# A minibinder on the surface of RsfS

The surface this binder covers on ribosomal silencing factor RsfS, from the Terrabacteria group, combines strands bearing acidic and hydrophobic side chains, an aromatic helical patch and a phenylalanine-rich loop. The binder is a helical protein of 65 residues.

Target sequence: MTERLGQVLKALQNCLLTDIRIYDFRGFSPFFDFQILASAQNERQVHAAISHLQEGLVDEKIDHIEGLESSRWLLFDLGDILLHVLHKEEREYYQFEKLFIGREEIQVGDGTL

Starting binder: QKLSSKDRAIITKLVLKFLAEKRDRPITDDDLKELFKKVLEATKIPNPRLVIKYIADILAIFIKQ

The predicted pose of the binder on its target:
Amino acid sequence: MTERLGQVLKALQNCLLTDIRIYDFRGFSPFFDFQILASAQNERQVHAAISHLQEGLVDEKIDHIEGLESSRWLLFDLGDILLHVLHKEEREYYQFEKLFIGREEIQVGDGTL
Amino acid sequence: QKLSSKDRAIITKLVLKFLAEKRDRPITDDDLKELFKKVLEATKIPNPRLVIKYIADILAIFIKQ
Repeated sequence: MTERLGQVLKALQNCLLTDIRIYDFRGFSPFFDFQILASAQNERQVHAAISHLQEGLVDEKIDHIEGLESSRWLLFDLGDILLHVLHKEEREYYQFEKLFIGREEIQVGDGTL
Repeated sequence: QKLSSKDRAIITKLVLKFLAEKRDRPITDDDLKELFKKVLEATKIPNPRLVIKYIADILAIFIKQ
């Protein structure tokens, strides 16, 4: 799992996504193991993440991408990992970190696990 | 029966949006009914018991009991 999370993190950084936070839901959710939040600076960058992540997540099966019509909040279903790519305004508005505060956060450090 | 990845993603987004927007106020029975209605409309799932269970399980992760 750590290697898988590291590969996802690298793909997000290669898309120039920022403010990446990883939350561990193992033992608390029967549906997913991790949720990841990442920010995009504008709608173009959110949209560009679709093809970049499809190419960069080579060893991942993307089961579904939700929100393709809006370009402000995409949810990538990677099975046991849910990846949220949000426009920075949506990131600030929803503050999902506050909903996840009860979960253990995996420290990203200086951009590595 | 297991929810599809699409239905799971739709429900997850709707529940997270609901929780973020209700953060500072009590969640009423009417709020929950509205959430359930939105989910049924968005997913078109014919088995509402599966939807109710999934919503309840996600909500339990985030709501203090």

The binder's helix 1 crosses the target's strands and reaches the aromatic patch, while helix 3 lies against the loop. Structures and effects alike are computed, with each effect inferred by comparing predicted interfaces, so nothing here is measured. Each step mutates the parent sequence, meaning the best design so far.

## The rim of the interface

Step 1. The R23I+F62W variant is predicted to show weaker binding than the parent sequence. Binder Arg23, in the loop after helix 1, hydrogen-bonds to the target backbone at Tyr94 and Gln95, whereas isoleucine rests against target Lys98. In helix 3, Phe62 touches target Phe25, Leu99 and Phe100, but tryptophan keeps only Leu99. Binder Glu21 also loses target Tyr93. Either mutation could be responsible.

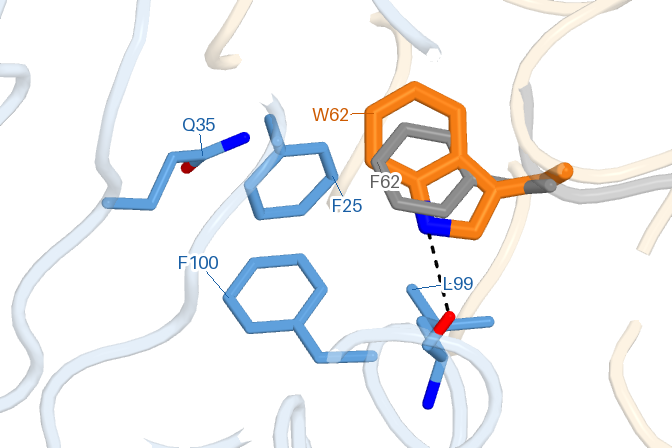
F62W near target Phe25, Leu99 and Phe100, with the old side chain gray, the new one orange and target residues blue. These views use one predicted model apiece and draw its polar contacts as dashes; the description keeps to bonds found in a majority of the models.

Step 2. R23K amounts to a neutral change in predicted binding. Lysine keeps the charge but makes no lasting contact with the target, which suggests that the hydrogen bonds of Arg23 are dispensable.

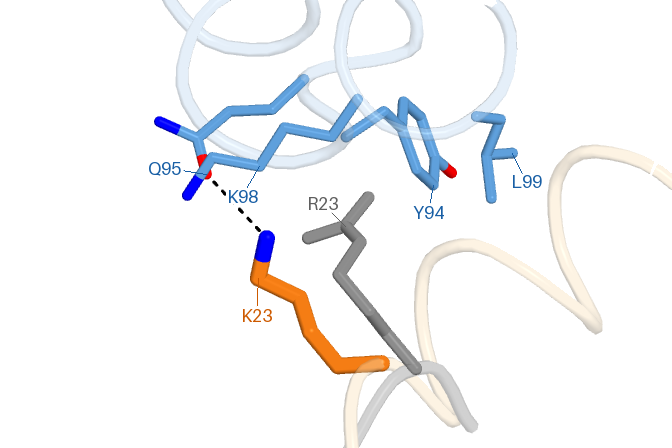
R23K near target Tyr94, Gln95, Lys98 and Leu99.

Step 3. I10V appears to have no effect on modelled binding. The shorter valine in helix 1 still leans on target Glu66, so isoleucine's extra carbon seems unnecessary. Binder Lys6 gains a salt bridge to Glu66, with no evident net benefit.

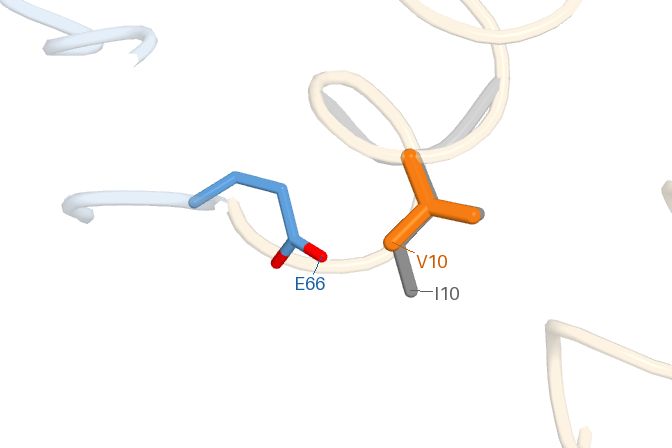
I10V beside target Glu66.

Step 4. Carrying L19I+R23Y, the binder is predicted to bind worse than the parent sequence. Isoleucine at 19, in helix 1, keeps leucine's contact with target Leu99. Tyr23 also settles on Leu99, giving up arginine's hydrogen bonds, and binder Glu21 again loses target Tyr93. The two mutations cannot be judged separately.

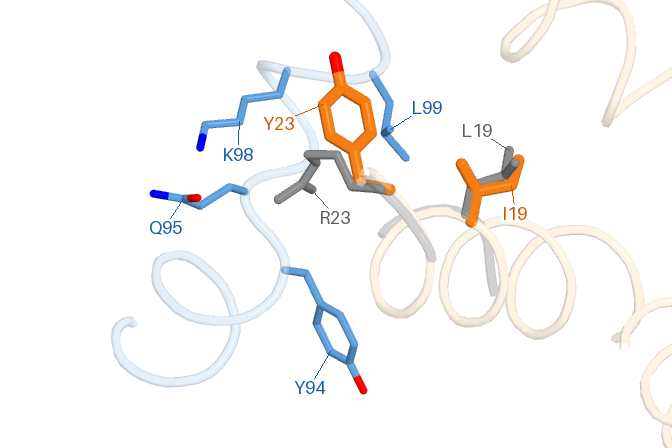
L19I+R23Y near target Tyr94, Gln95, Lys98 and Leu99.

Step 5. Set against the parent sequence, S5N+F62Y is indistinguishable in predicted binding. In helix 1, Ser5 simply touches target Asp63, while asparagine hydrogen-bonds to it and reaches Asp77. Tyr62 keeps target Phe25 and Phe100, loses Leu99 and hydrogen-bonds to Gln35. Binder Glu21 loses its hydrogen bond to target Tyr93, so gains and losses may cancel. The starting design remains the parent sequence.

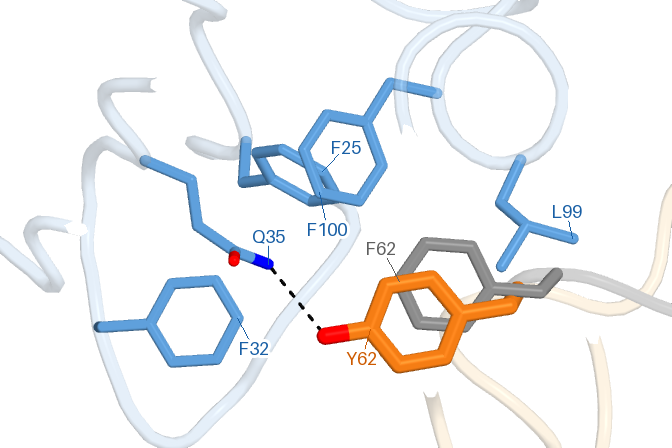
F62Y among target Phe25, Phe32, Gln35, Leu99 and Phe100.

## The middle of helix 1 and the neighboring contacts

Step 6. The A9S variant is expected to show stronger binding than the parent sequence, and it is carried forward. Serine sits against target Glu66 and Leu75 just as alanine does, and binder Ile61 gains target Phe31. A small polar side chain may suit this partly acidic spot, but no new hydrogen bond appears, and the contacts do not fully explain the gain.

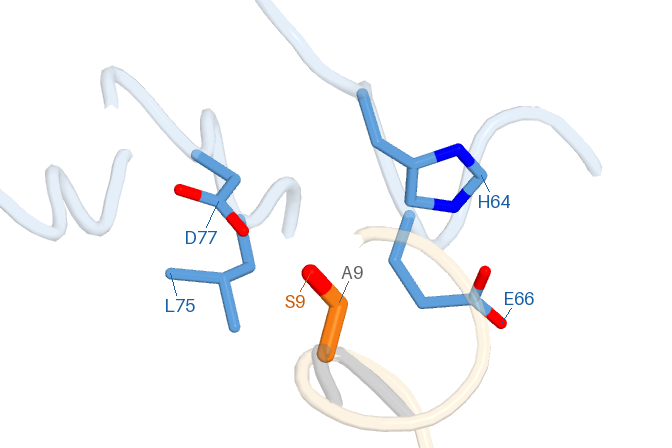
A9S near target His64, Glu66, Leu75 and Asp77.

Step 7. K6R+R23I is a predicted setback. Arginine at 6, early in helix 1, rests on target His64 as lysine does. Arg23 now only grazes the target, and isoleucine again lies against Lys98, while binder Leu16 loses target Phe100. Every pair so far with a hydrophobic residue at 23 fares worse, which casts suspicion on that choice without proving it harmful.

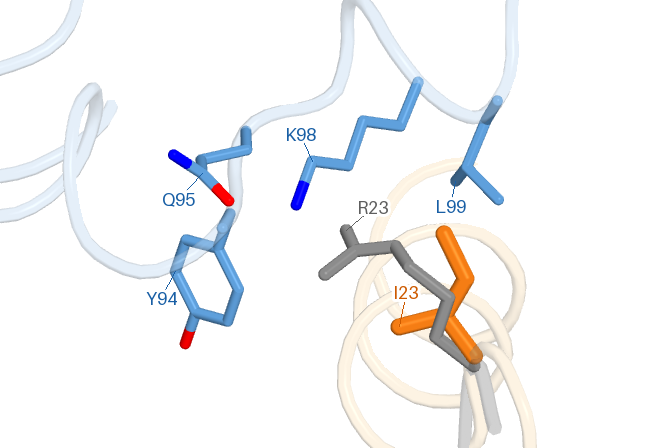
R23I near target Tyr94, Gln95, Lys98 and Leu99.

Step 8. K6D+L16V appears to impair modelled binding severely. Asp6 hydrogen-bonds to target His64 but replaces a positive charge with a negative one near acidic strands. Binder Leu16 nestles among target Trp73, Phe96 and Phe100; valine loses Phe100 and picks up Tyr94 and Leu99. Binder Ala20 also loses target Phe96. Charge repulsion, poorer packing or both could be the cause.

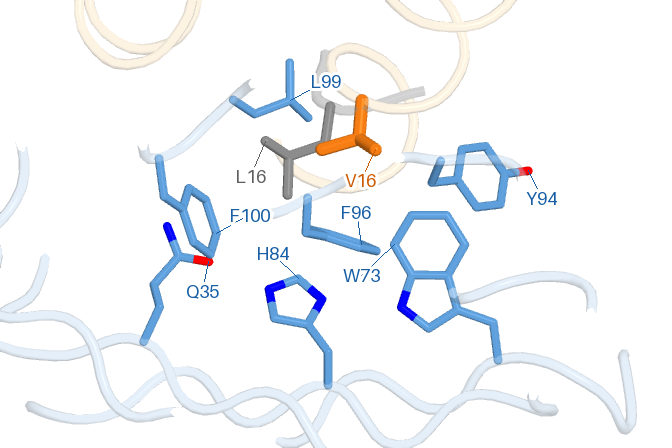
L16V among target Trp73, Tyr94, Phe96, Leu99 and Phe100.

Step 9. Carrying I10V, now alongside Ser9, the binder is expected to bind like the parent sequence. Valine again preserves the contact with target Glu66, and Ile10 stays.

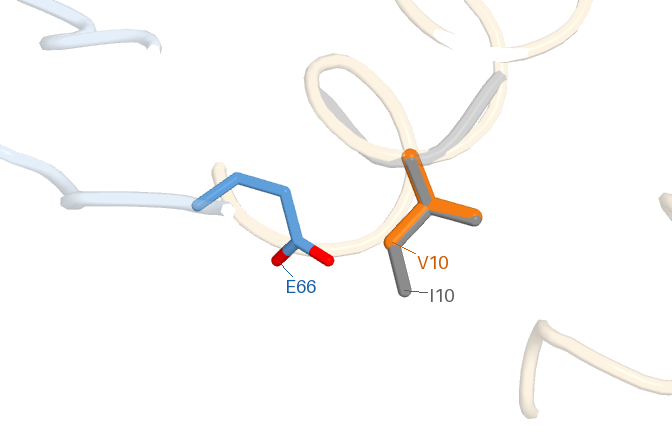
I10V next to target Glu66.

Step 10. Compared with the parent sequence, S9A+I61M is inferior in predicted binding. Ala9 keeps serine's neighbors but undoes the earlier improvement. In helix 3, Ile61 touches target Phe25, Ser29, Phe31 and Phe32. Methionine loses Phe31 and Phe32, though its backbone hydrogen-bonds to target Arg103. Since the reversion alone could explain the decline, methionine's share is unknown.

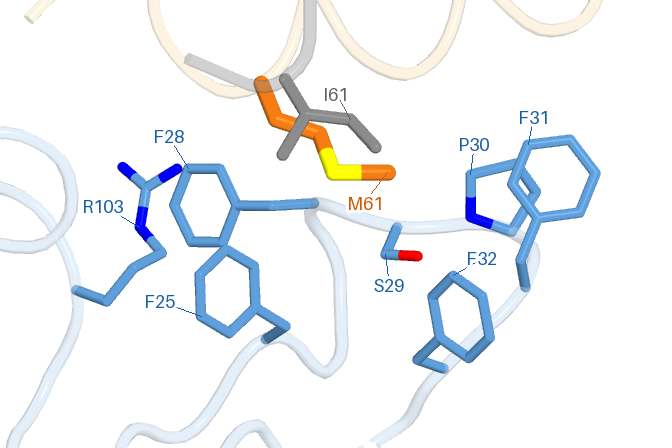
I61M near target Phe25, Ser29, Phe31, Phe32 and Arg103.

Step 11. The L16E variant is predicted to bind far more weakly than the parent sequence. Glutamate hydrogen-bonds to target Gln35 and His84 and touches Leu99 and Phe100, but abandons leucine's contacts with Trp73 and Phe96. Binder Glu21 loses target Tyr93 as well. Burying a carboxylate among hydrophobic side chains probably costs more than the hydrogen bonds repay.

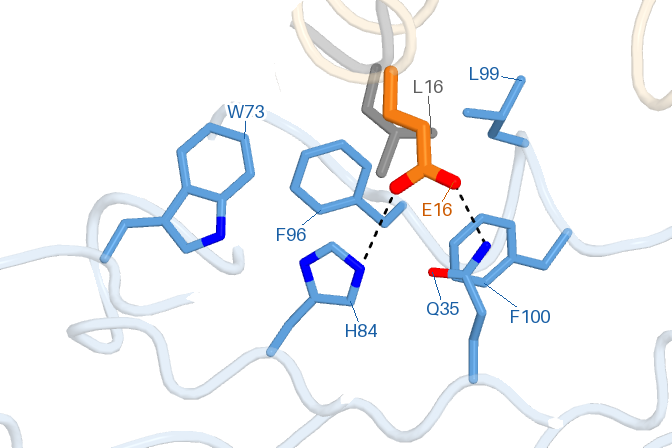
L16E among target Gln35, Trp73, His84, Phe96 and Phe100.

## The strands around target Glu66

Step 12. K13E is a major predicted setback. Binder Lys13, in helix 1, lies along target Glu66, Trp73 and Leu75 and hydrogen-bonds to the Trp73 backbone. Glutamate loses these contacts and brings a like charge close to Glu66, and the binder adopts a different pose. Repulsion and the loss of an anchor probably both contribute.

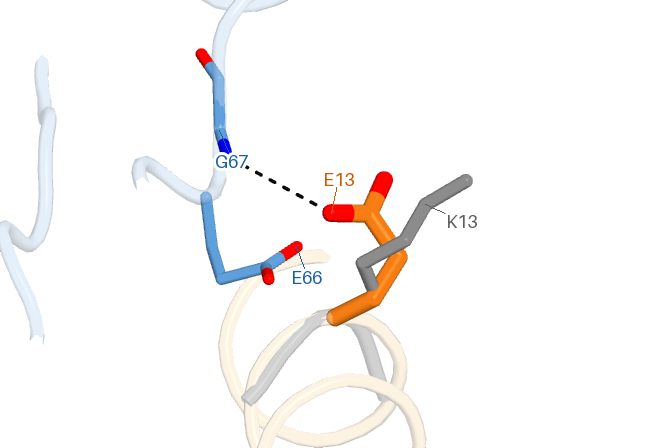
K13E near target Glu66 and Gly67, with the old binder laid onto the new pose.

Step 13. S9W appears to weaken modelled binding greatly. Where serine touches target Glu66 and Leu75, tryptophan spreads over His64, Glu66, Asp77 and Leu82 and hydrogen-bonds to Asp77. Binder Arg8 loses its salt bridge to Asp77 and its hydrogen bond to the target's Phe31 backbone. The large ring seems to crowd out its neighbor's interactions.

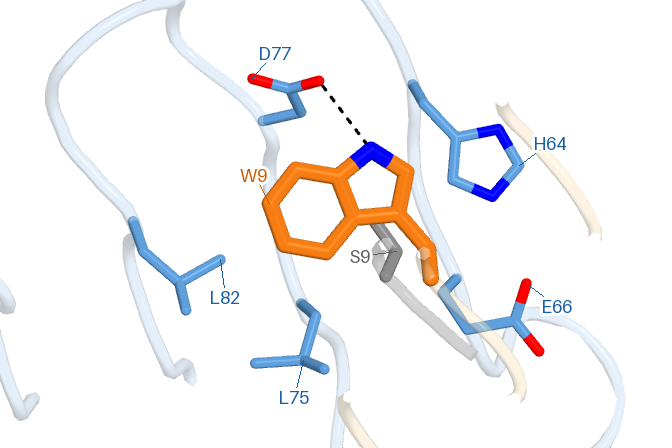
S9W among target His64, Glu66, Leu75, Asp77 and Leu82.

Step 14. Carrying K6R+I45S, the binder is predicted to bind better, and this variant becomes the parent sequence. Arg6 keeps lysine's contact with target His64. Position 45, in a binder loop, makes no persistent target contact as isoleucine or serine. In helix 3, Ile58 gains target Phe32 while Ile61 loses Phe31. These shifts leave the improvement unexplained, and neither mutation can take sole credit.

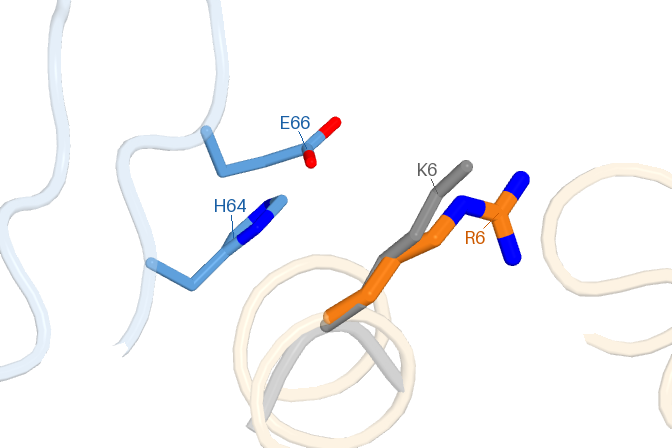
K6R near target His64 and Glu66.

Step 15. Against the new parent sequence, I10V is indistinguishable in predicted binding and is not kept. Either branched side chain reaches target Glu66, so this position seems tolerant of a small trim.

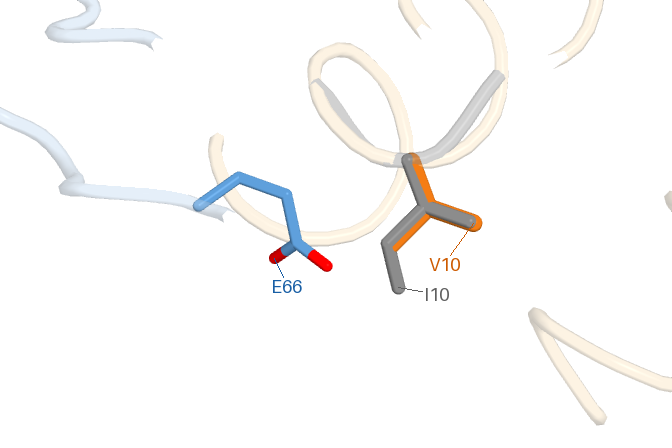
I10V alongside target Glu66.

Step 16. The T12R variant is expected to bind much more weakly than the parent sequence. Binder Thr12, in helix 1, rests on target Leu75. Arginine keeps that contact and forms salt bridges with target Glu66 and Asp77, but in a different pose. The long side chain may not fit the original arrangement, whatever its charge offers.

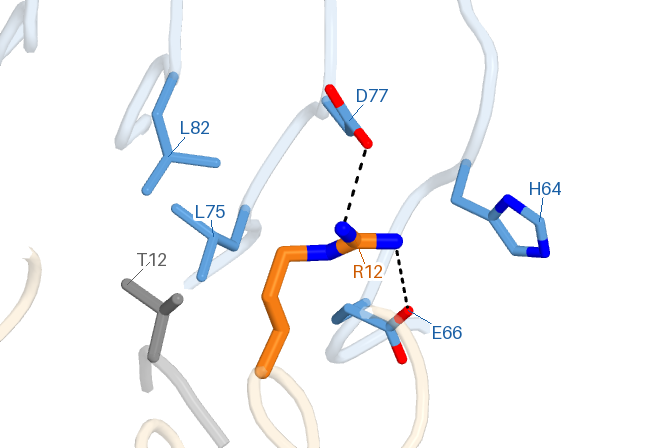
T12R among target His64, Glu66, Leu75, Asp77 and Leu82.

## The interface as a whole

The best design carries K6R+A9S+I45S. It is predicted to bind better than the starting design, and its interface is modelled with confidence.

Final binder: QKLSSRDRSIITKLVLKFLAEKRDRPITDDDLKELFKKVLEATKSPNPRLVIKYIADILAIFIKQ

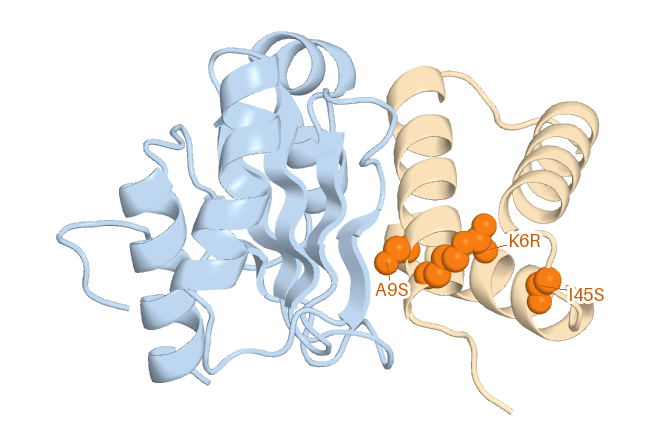
The final complex, with the target pale blue, the binder pale orange and side chains that differ from the start as orange spheres.

Over the target's acidic strands, the predictions favor positive charge in particular places: binder Lys13 beside Glu66, Arg8 paired with Asp77, and Arg6, retained together with Ser45, at His64. Between them they favor compact side chains, serine at 9 and threonine at 12, while position 10 accepts isoleucine or valine.

At the aromatic patch, they favor hydrophobic Leu16 against target Phe96 and Phe100. Binder Tyr54, Ile58, Ile61 and Phe62 cover the phenylalanine-rich loop, although no step isolates their contributions. Position 23 accepts arginine or lysine, while hydrophobic replacements there remain suspect.

The predictions argue most strongly against glutamate at 13 or 16, tryptophan at 9, arginine at 12 and the K6D+L16V pair. New hydrogen bonds and salt bridges do not appear to compensate for disturbing the fit of helix 1.